Side-chain edits to a minibinder against a plant proteinase inhibitor

The starting design is a 72-residue minibinder whose three helices sit against a surface made mostly of loops on its target, a proteinase inhibitor from Pentapetalae. The structures and outcomes described here are all computed, and none has been checked at the bench.

Target: MSGWPRYPPCASGTCTDVVCCAHGHKLRWPELLGKNGAAAKATIEEENPEVTAEILTPGRVGPPNFCCNRVFVIVDTHGNVTNIPTIG

Starting design: EDDVEEYIRQHNRMSEPGFRFMYQRMKIDFRILKRNPTPENRRLMRQYRRIFRHLRRYRGVDDPELDEMLED

This is the structural model for those sequences.
Amino acid sequence: MSGWPRYPPCASGTCTDVVCCAHGHKLRWPELLGKNGAAAKATIEEENPEVTAEILTPGRVGPPNFCCNRVFVIVDTHGNVTNIPTIG
Amino acid sequence: EDDVEEYIRQHNRMSEPGFRFMYQRMKIDFRILKRNPTPENRRLMRQYRRIFRHLRRYRGVDDPELDEMLED
């Protein structure tokens, strides 16, 4: 079944929450709310090299699974971040 | 083979905080899909409905907002 957009392979192991994914790395970026999406992606991937930040443009959603190596960056039509980017 | 079954299995093993995190994200996502009901998004909404129905039954979710959201 391939109804979802493709993303990097999901790597969650046996983790059952965001804190499990942290392993001493940053897991939330509340300071990026309202910032440019491309800049936010760069910041996230620089600050946690274990994750890929995926920009979701208006009208798009990601898969409804949980991944330790993924941060969704949801942007509005101006390209500005509308969520607090968080591992998951 | 069904991605929905895999998602359900993951949801079933999530801790309470992990479940709440994913549940809120799924509600946001479902609203996005409803606002832009392309054929692809309508298909995705059917998958989300399957997941939500399972979560209501398995985790005992009592959420009137979800009920309203799914009726459309």

The target's P64, N65 and F66 lie in the middle of the interface, surrounded by the binder's Y7, Q10 and H11 from helix 1, M22 and M26 from helix 2, and Y48 and I51 from helix 3. On one side, the binder loop carrying M14 and S15 meets target T16 and D17. Helix 2 spans the site, with F21 against target V18, R25 against target F72, and D29, I32 and L33 around target V61. Each variant is made from, and compared with, the best design so far, which I call the working design.

The M22I variant's engagement with the target likely remains steady, so the working design is unchanged. Methionine in helix 2 rests against target P64, N65 and F66, whereas the shorter, branched isoleucine reaches only F66. This suggests that a hydrophobic contact with that ring is enough here.

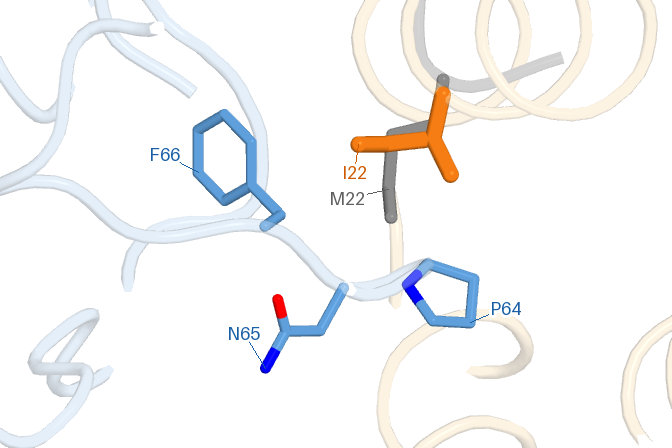
M22I beside target P64, N65 and F66, with the old side chain in gray, the new one in orange and target residues in blue. Each close-up shows one of several predicted models, with close polar atoms joined by dashes; the text counts only contacts that most of the models share.

Following I32Q, the target is predicted to be bound far worse than by the working design. Isoleucine covers target G59 and V61, but with glutamine the binder cannot be placed with confidence. A polar amide is probably a poor partner for this small nonpolar patch. I32 stays.

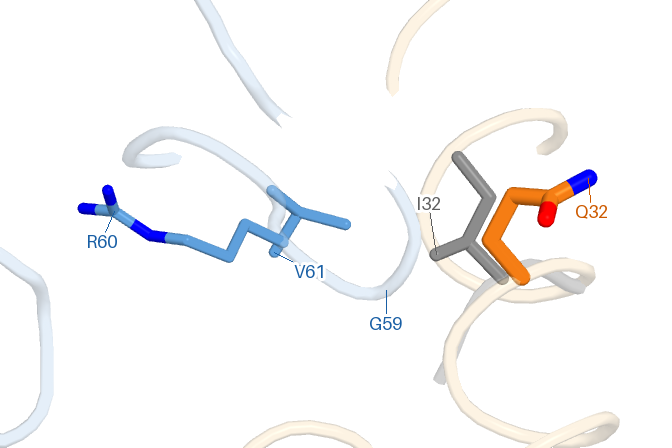
I32Q laid onto the earlier design's pose, with target G59, R60 and V61.

For R25V, the computed verdict is a large loss. The arginine hydrogen-bonds to the backbone of target N65 and G88 and lies against F72, despite the like charge of target R70 nearby. The valine variant has no reliable pose, presumably because valine has neither the reach nor the hydrogen-bond donors to do this job.

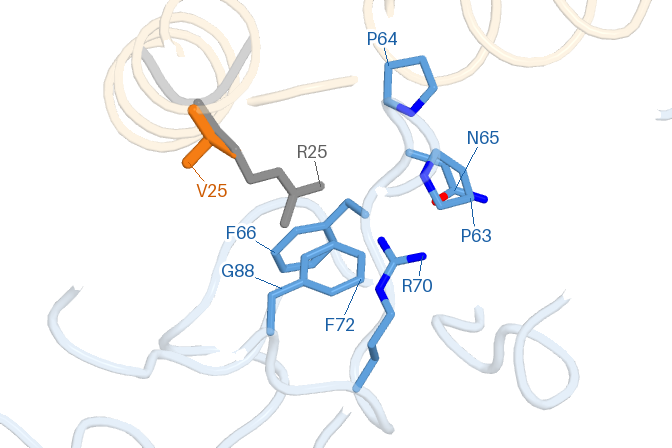
R25V laid onto the earlier design's pose, with target residues including N65, R70, F72 and G88.

Once Q10E is made, the modelled interaction is roughly preserved, and the working design keeps its glutamine. Glutamate in helix 1 still touches target N65 and hydrogen-bonds to the backbone of F66. The packing against F66 goes, as does the bond from binder H11 to the backbone of target P64, apparently at little net cost.

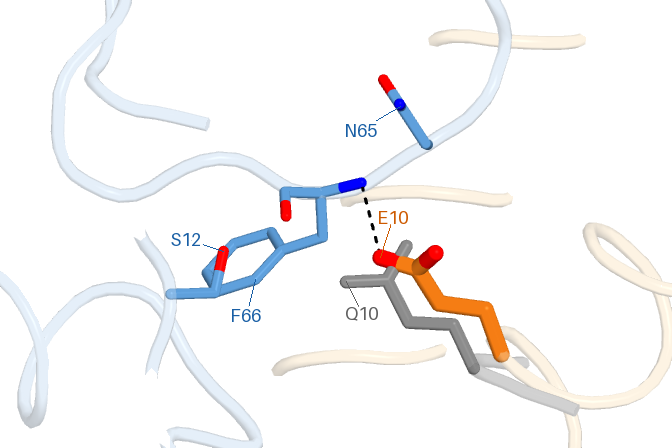
Q10E with target S12, N65 and F66.

The R25H variant's engagement with the target likely fades sharply. In place of arginine's bonds to target N65 and G88, there is again no dependable binding arrangement. Histidine can donate a hydrogen bond, but its short, mostly neutral side chain probably cannot bridge the same backbone groups.

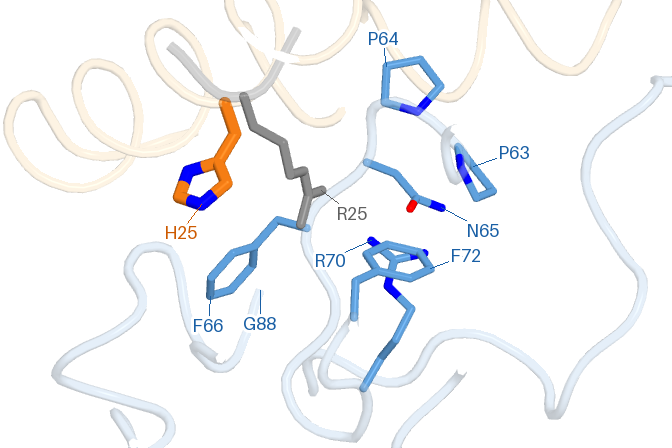
R25H among target residues including N65, R70, F72 and G88.

Following Q10Y, the target is expected to be bound worse. Tyrosine keeps the contact with target N65 but loses both the packing and the backbone bond at F66. Elsewhere, binder H11 loses its bond to target P64, and target T16 loses its contact with binder M14 and its backbone pairing with binder S15. Since the glutamine-sized glutamate is tolerated, the bulky ring may be shifting this end of the binder.

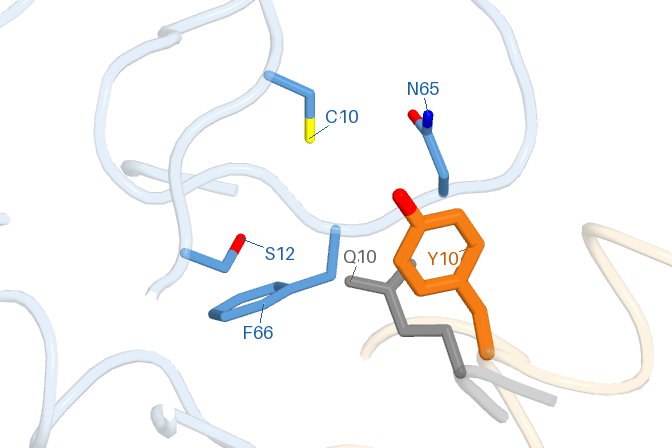
Q10Y with target C10, S12, N65 and F66.

For L44Y, the predicted verdict is neutral, and the edit is not carried forward. Leucine in helix 3 touches target G3 and W4. Tyrosine touches only W4, and binder Q10 stops packing against target N65. This spot near the target's N-terminus seems to accept either an aliphatic or an aromatic side chain.

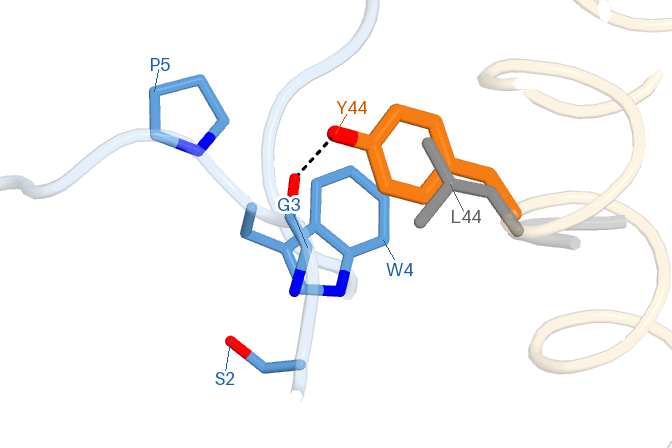
L44Y with target S2, G3, W4 and P5.

Once I32L is made, the predicted interaction is undermined. Leucine still meets target V61 but no longer lies against G59. The two side chains are alike in size and hydrophobicity, so shape is the likely cause: isoleucine branches closer to the backbone and may fit the target loop more snugly.

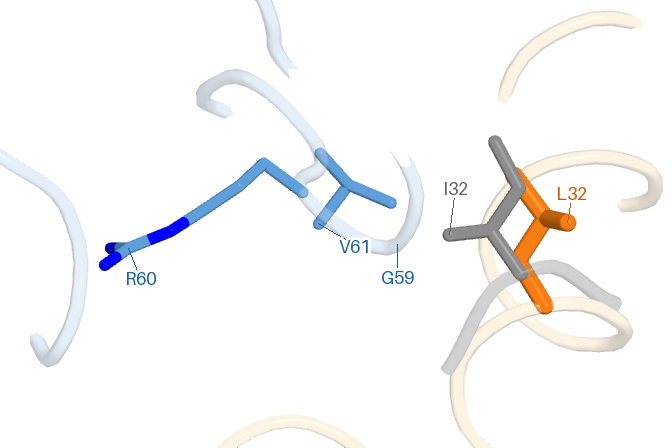
I32L with target G59, R60 and V61.

The F21L variant's hold on the target likely weakens. The phenyl ring sits among target V18, F66, T86 and G88, while leucine finds no consistent contact. Binder S15 also loses its hydrogen bonds to target T16, and a new bond from binder R25 to the backbone of target P63 does not compensate. The ring probably both fills this space and steadies the neighboring binder loop.

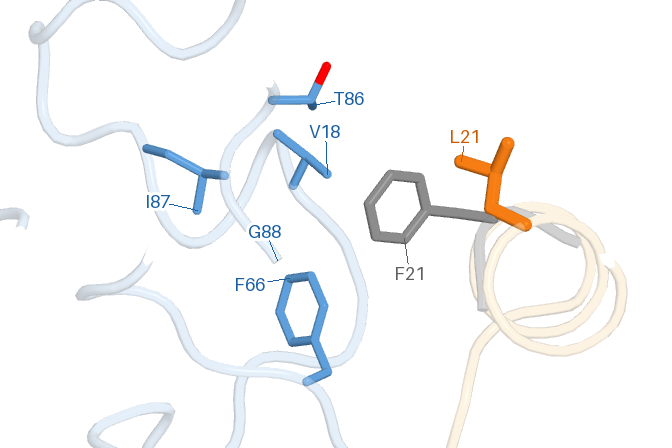
F21L with target V18, F66, T86, I87 and G88.

Following L33M, the target is predicted to be bound better, and this variant becomes the working design. Both side chains rest on target V61 from helix 2, and flexible methionine may settle against it more comfortably. Binder R25 gains a bond to the backbone of target P63, but that also appears with F21L, so it is not a sufficient explanation.

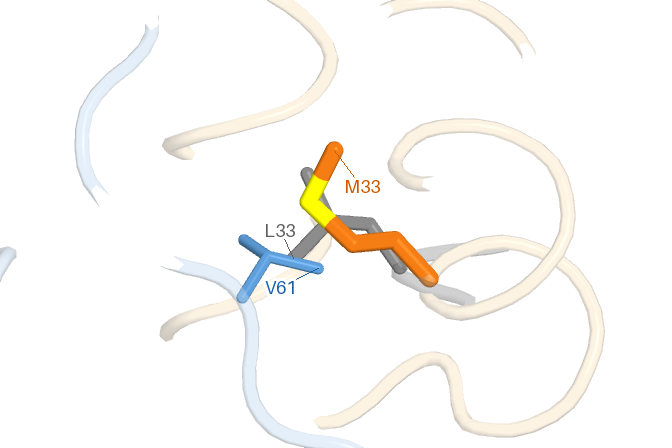
L33M with target V61.

For D29A, made with M33 in place, the computed verdict is a loss. Alanine touches target V61 just as aspartate does, while binder R25 loses its bond to target P63. The aspartate is one helical turn from that arginine and might help orient it, though this is only an inference.

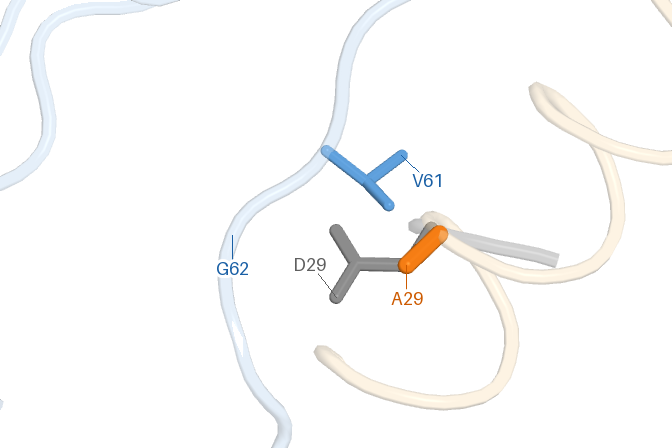
D29A with target V61 and G62.

Once S15A is made, the modelled interaction is weakened. The backbone pairing with target T16 survives, but serine's additional bond to that backbone, its packing on T16 and its bond to target D17 all go. So does the bond from binder R25 to target P63. Alanine lacks only the hydroxyl, which therefore looks like an anchor for this binder loop.

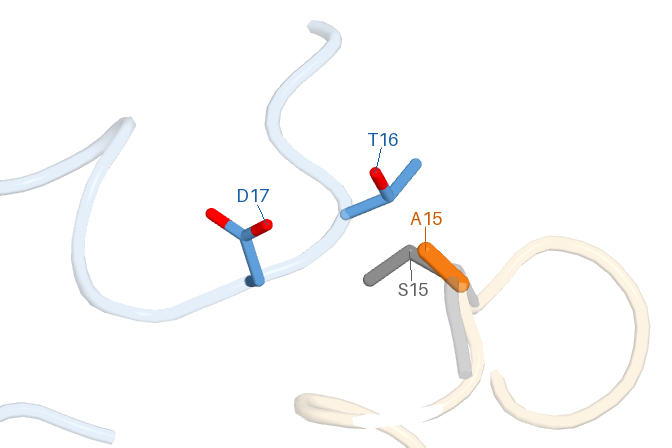
S15A with target T16 and D17.

The E40K variant's engagement with the target likely fades. Neither glutamate nor lysine makes a lasting target contact from this helix 3 position, so the contacts do not explain the result. Reversing the charge might disturb a helix already rich in arginine.

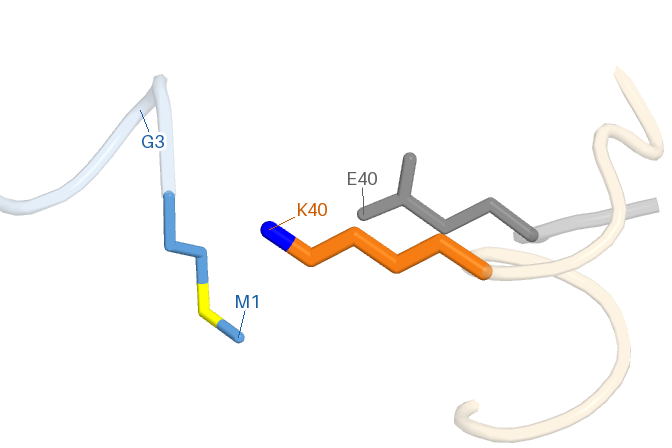
E40K with target M1 and G3.

Following F21Y, the target is expected to be bound about as well as by the working design, which keeps phenylalanine. Tyrosine meets the same target residues, V18, F66, T86 and G88. Set beside the leucine result, this suggests that the aromatic ring is what matters and that the hydroxyl is merely accommodated.

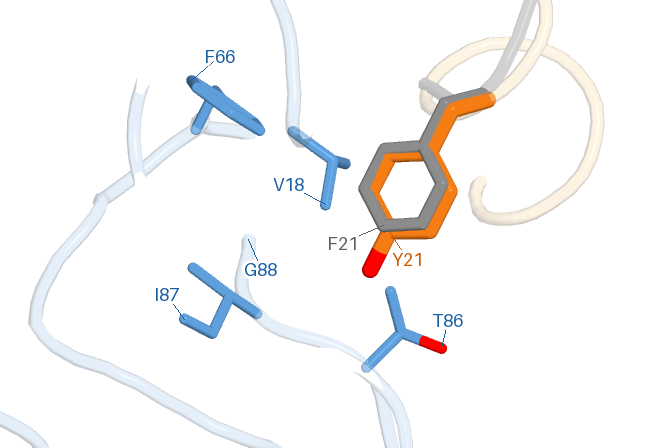
F21Y with target V18, F66, T86, I87 and G88.

For R25Q, the predicted verdict is a heavy loss. Arginine here bonds to the backbone of target P63, N65 and G88 and leans on F72, whereas glutamine holds no persistent contact. Valine, histidine and glutamine should all ease any repulsion from target R70, so arginine's length and guanidinium group appear to be worth much more than that cost.

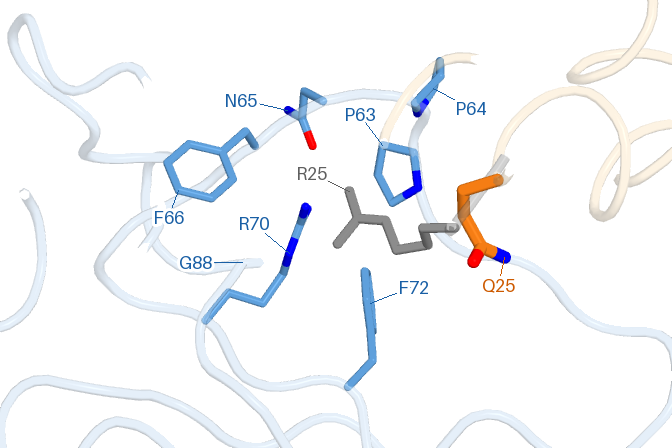
R25Q among target residues including P63, N65, R70, F72 and G88.

Once L55N is made, the predicted interaction is strengthened, and the edit joins L33M in the working design. Neither leucine nor asparagine stays in contact with the target from this part of helix 3. Binder Y7 gains contact with target P63, while binder R25 gives up its bond there. A small adjustment of the helices is possible, but the contacts give no direct reason for the gain.

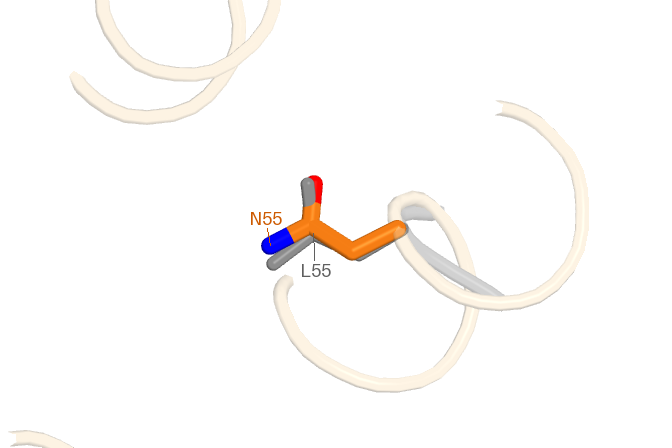
L55N, with no target residue close enough to be drawn.

The G18A variant's engagement with the target likely drops steeply. Glycine and alanine both only graze target T16 and D17 from the start of helix 2. Yet binder Y7, Q10 and M14 lose their packing on target P63, N65 and F66 respectively, while binder R25 regains its bond to P63. There may be too little room for even a methyl group, forcing the binder to sit differently.

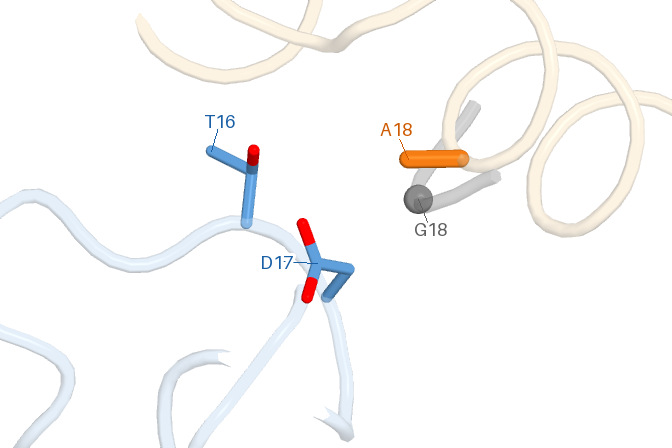
G18A with target T16 and D17.

Following F21L, now made alongside M33 and N55, the target is predicted to be bound far worse. Of the ring's contacts with target V18, F66, T86 and G88, only a faint touch on V18 remains. Binder Y7 slips off target P63 and binder S15 stops packing on target T16, although the bond from binder R25 to P63 returns. The retained edits apparently do not make the ring dispensable.

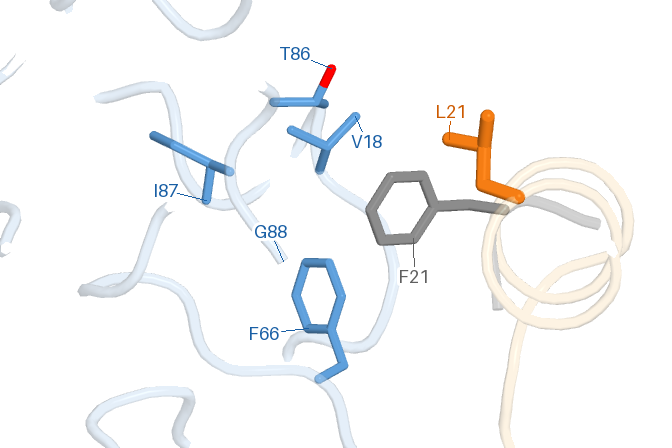
F21L in the design carrying M33 and N55, with target V18, F66, T86, I87 and G88.

For R13E, the computed verdict is a loss. Either residue only brushes target T16 from helix 1, and binder Y7 loses its contact with target P63. The local contacts do not account for this, though an acid near the C-terminal end of a helix can be destabilizing.

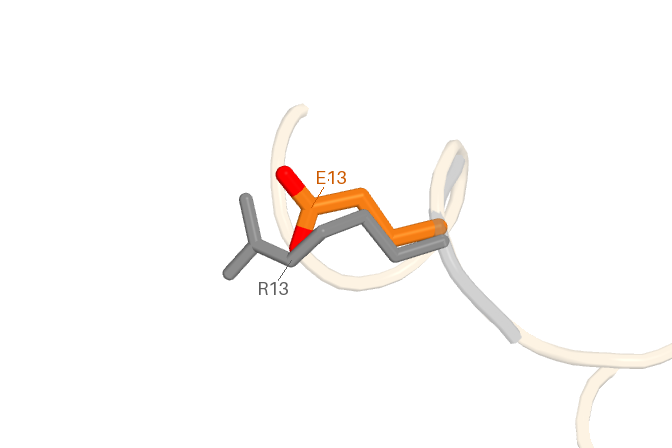
R13E, with no target residue close enough to be drawn.

The best design overall carries L33M and L55N, and it is predicted to bind far better than the starting design.

Final design: EDDVEEYIRQHNRMSEPGFRFMYQRMKIDFRIMKRNPTPENRRLMRQYRRIFRHNRRYRGVDDPELDEMLED

Its confidently modelled interface keeps the central contacts and loses those with target G3 and W4. Binder Y7 now reaches target P63, binder I32 reaches target I74, and binder N36 rests on target G59. The binder's N41 and Y48 hydrogen-bond to the backbone of target G59 and G62 respectively.

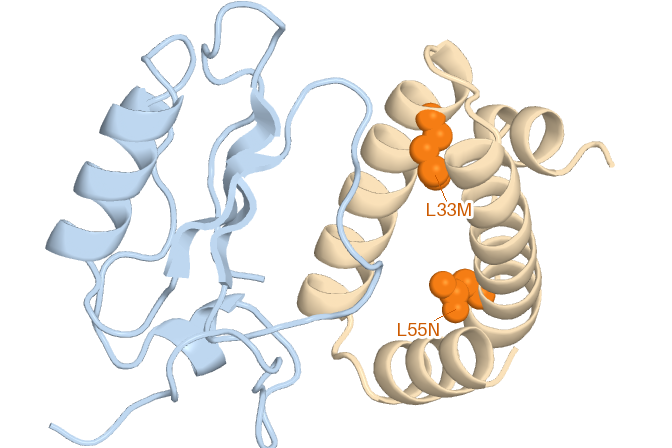
The whole final complex, with the target in pale blue, the binder in pale orange and the side chains that differ from the start as orange spheres.

For this target, the predictions favor a binder that hydrogen-bonds to exposed loop backbone and fits the nonpolar patches nearby. On the binder, that means arginine at 25 to reach target N65 and G88, phenylalanine or tyrosine at 21, serine at 15 for target T16 and D17, and isoleucine at 32 against target G59 and V61. They also favor glycine at 18, aspartate at 29, methionine at 33 and, for less clear reasons, asparagine at 55. Binder positions 22 and 44 tolerate the hydrophobic or aromatic swaps tried, and position 10 accepts glutamine or glutamate. The predictions argue against shortening the binder's R25, removing the ring at 21 or the hydroxyl at 15, adding bulk at 10 or 18, changing shape or polarity at 32, and reversing the charge at 13 or 40, even though those two residues have little or no contact with the target.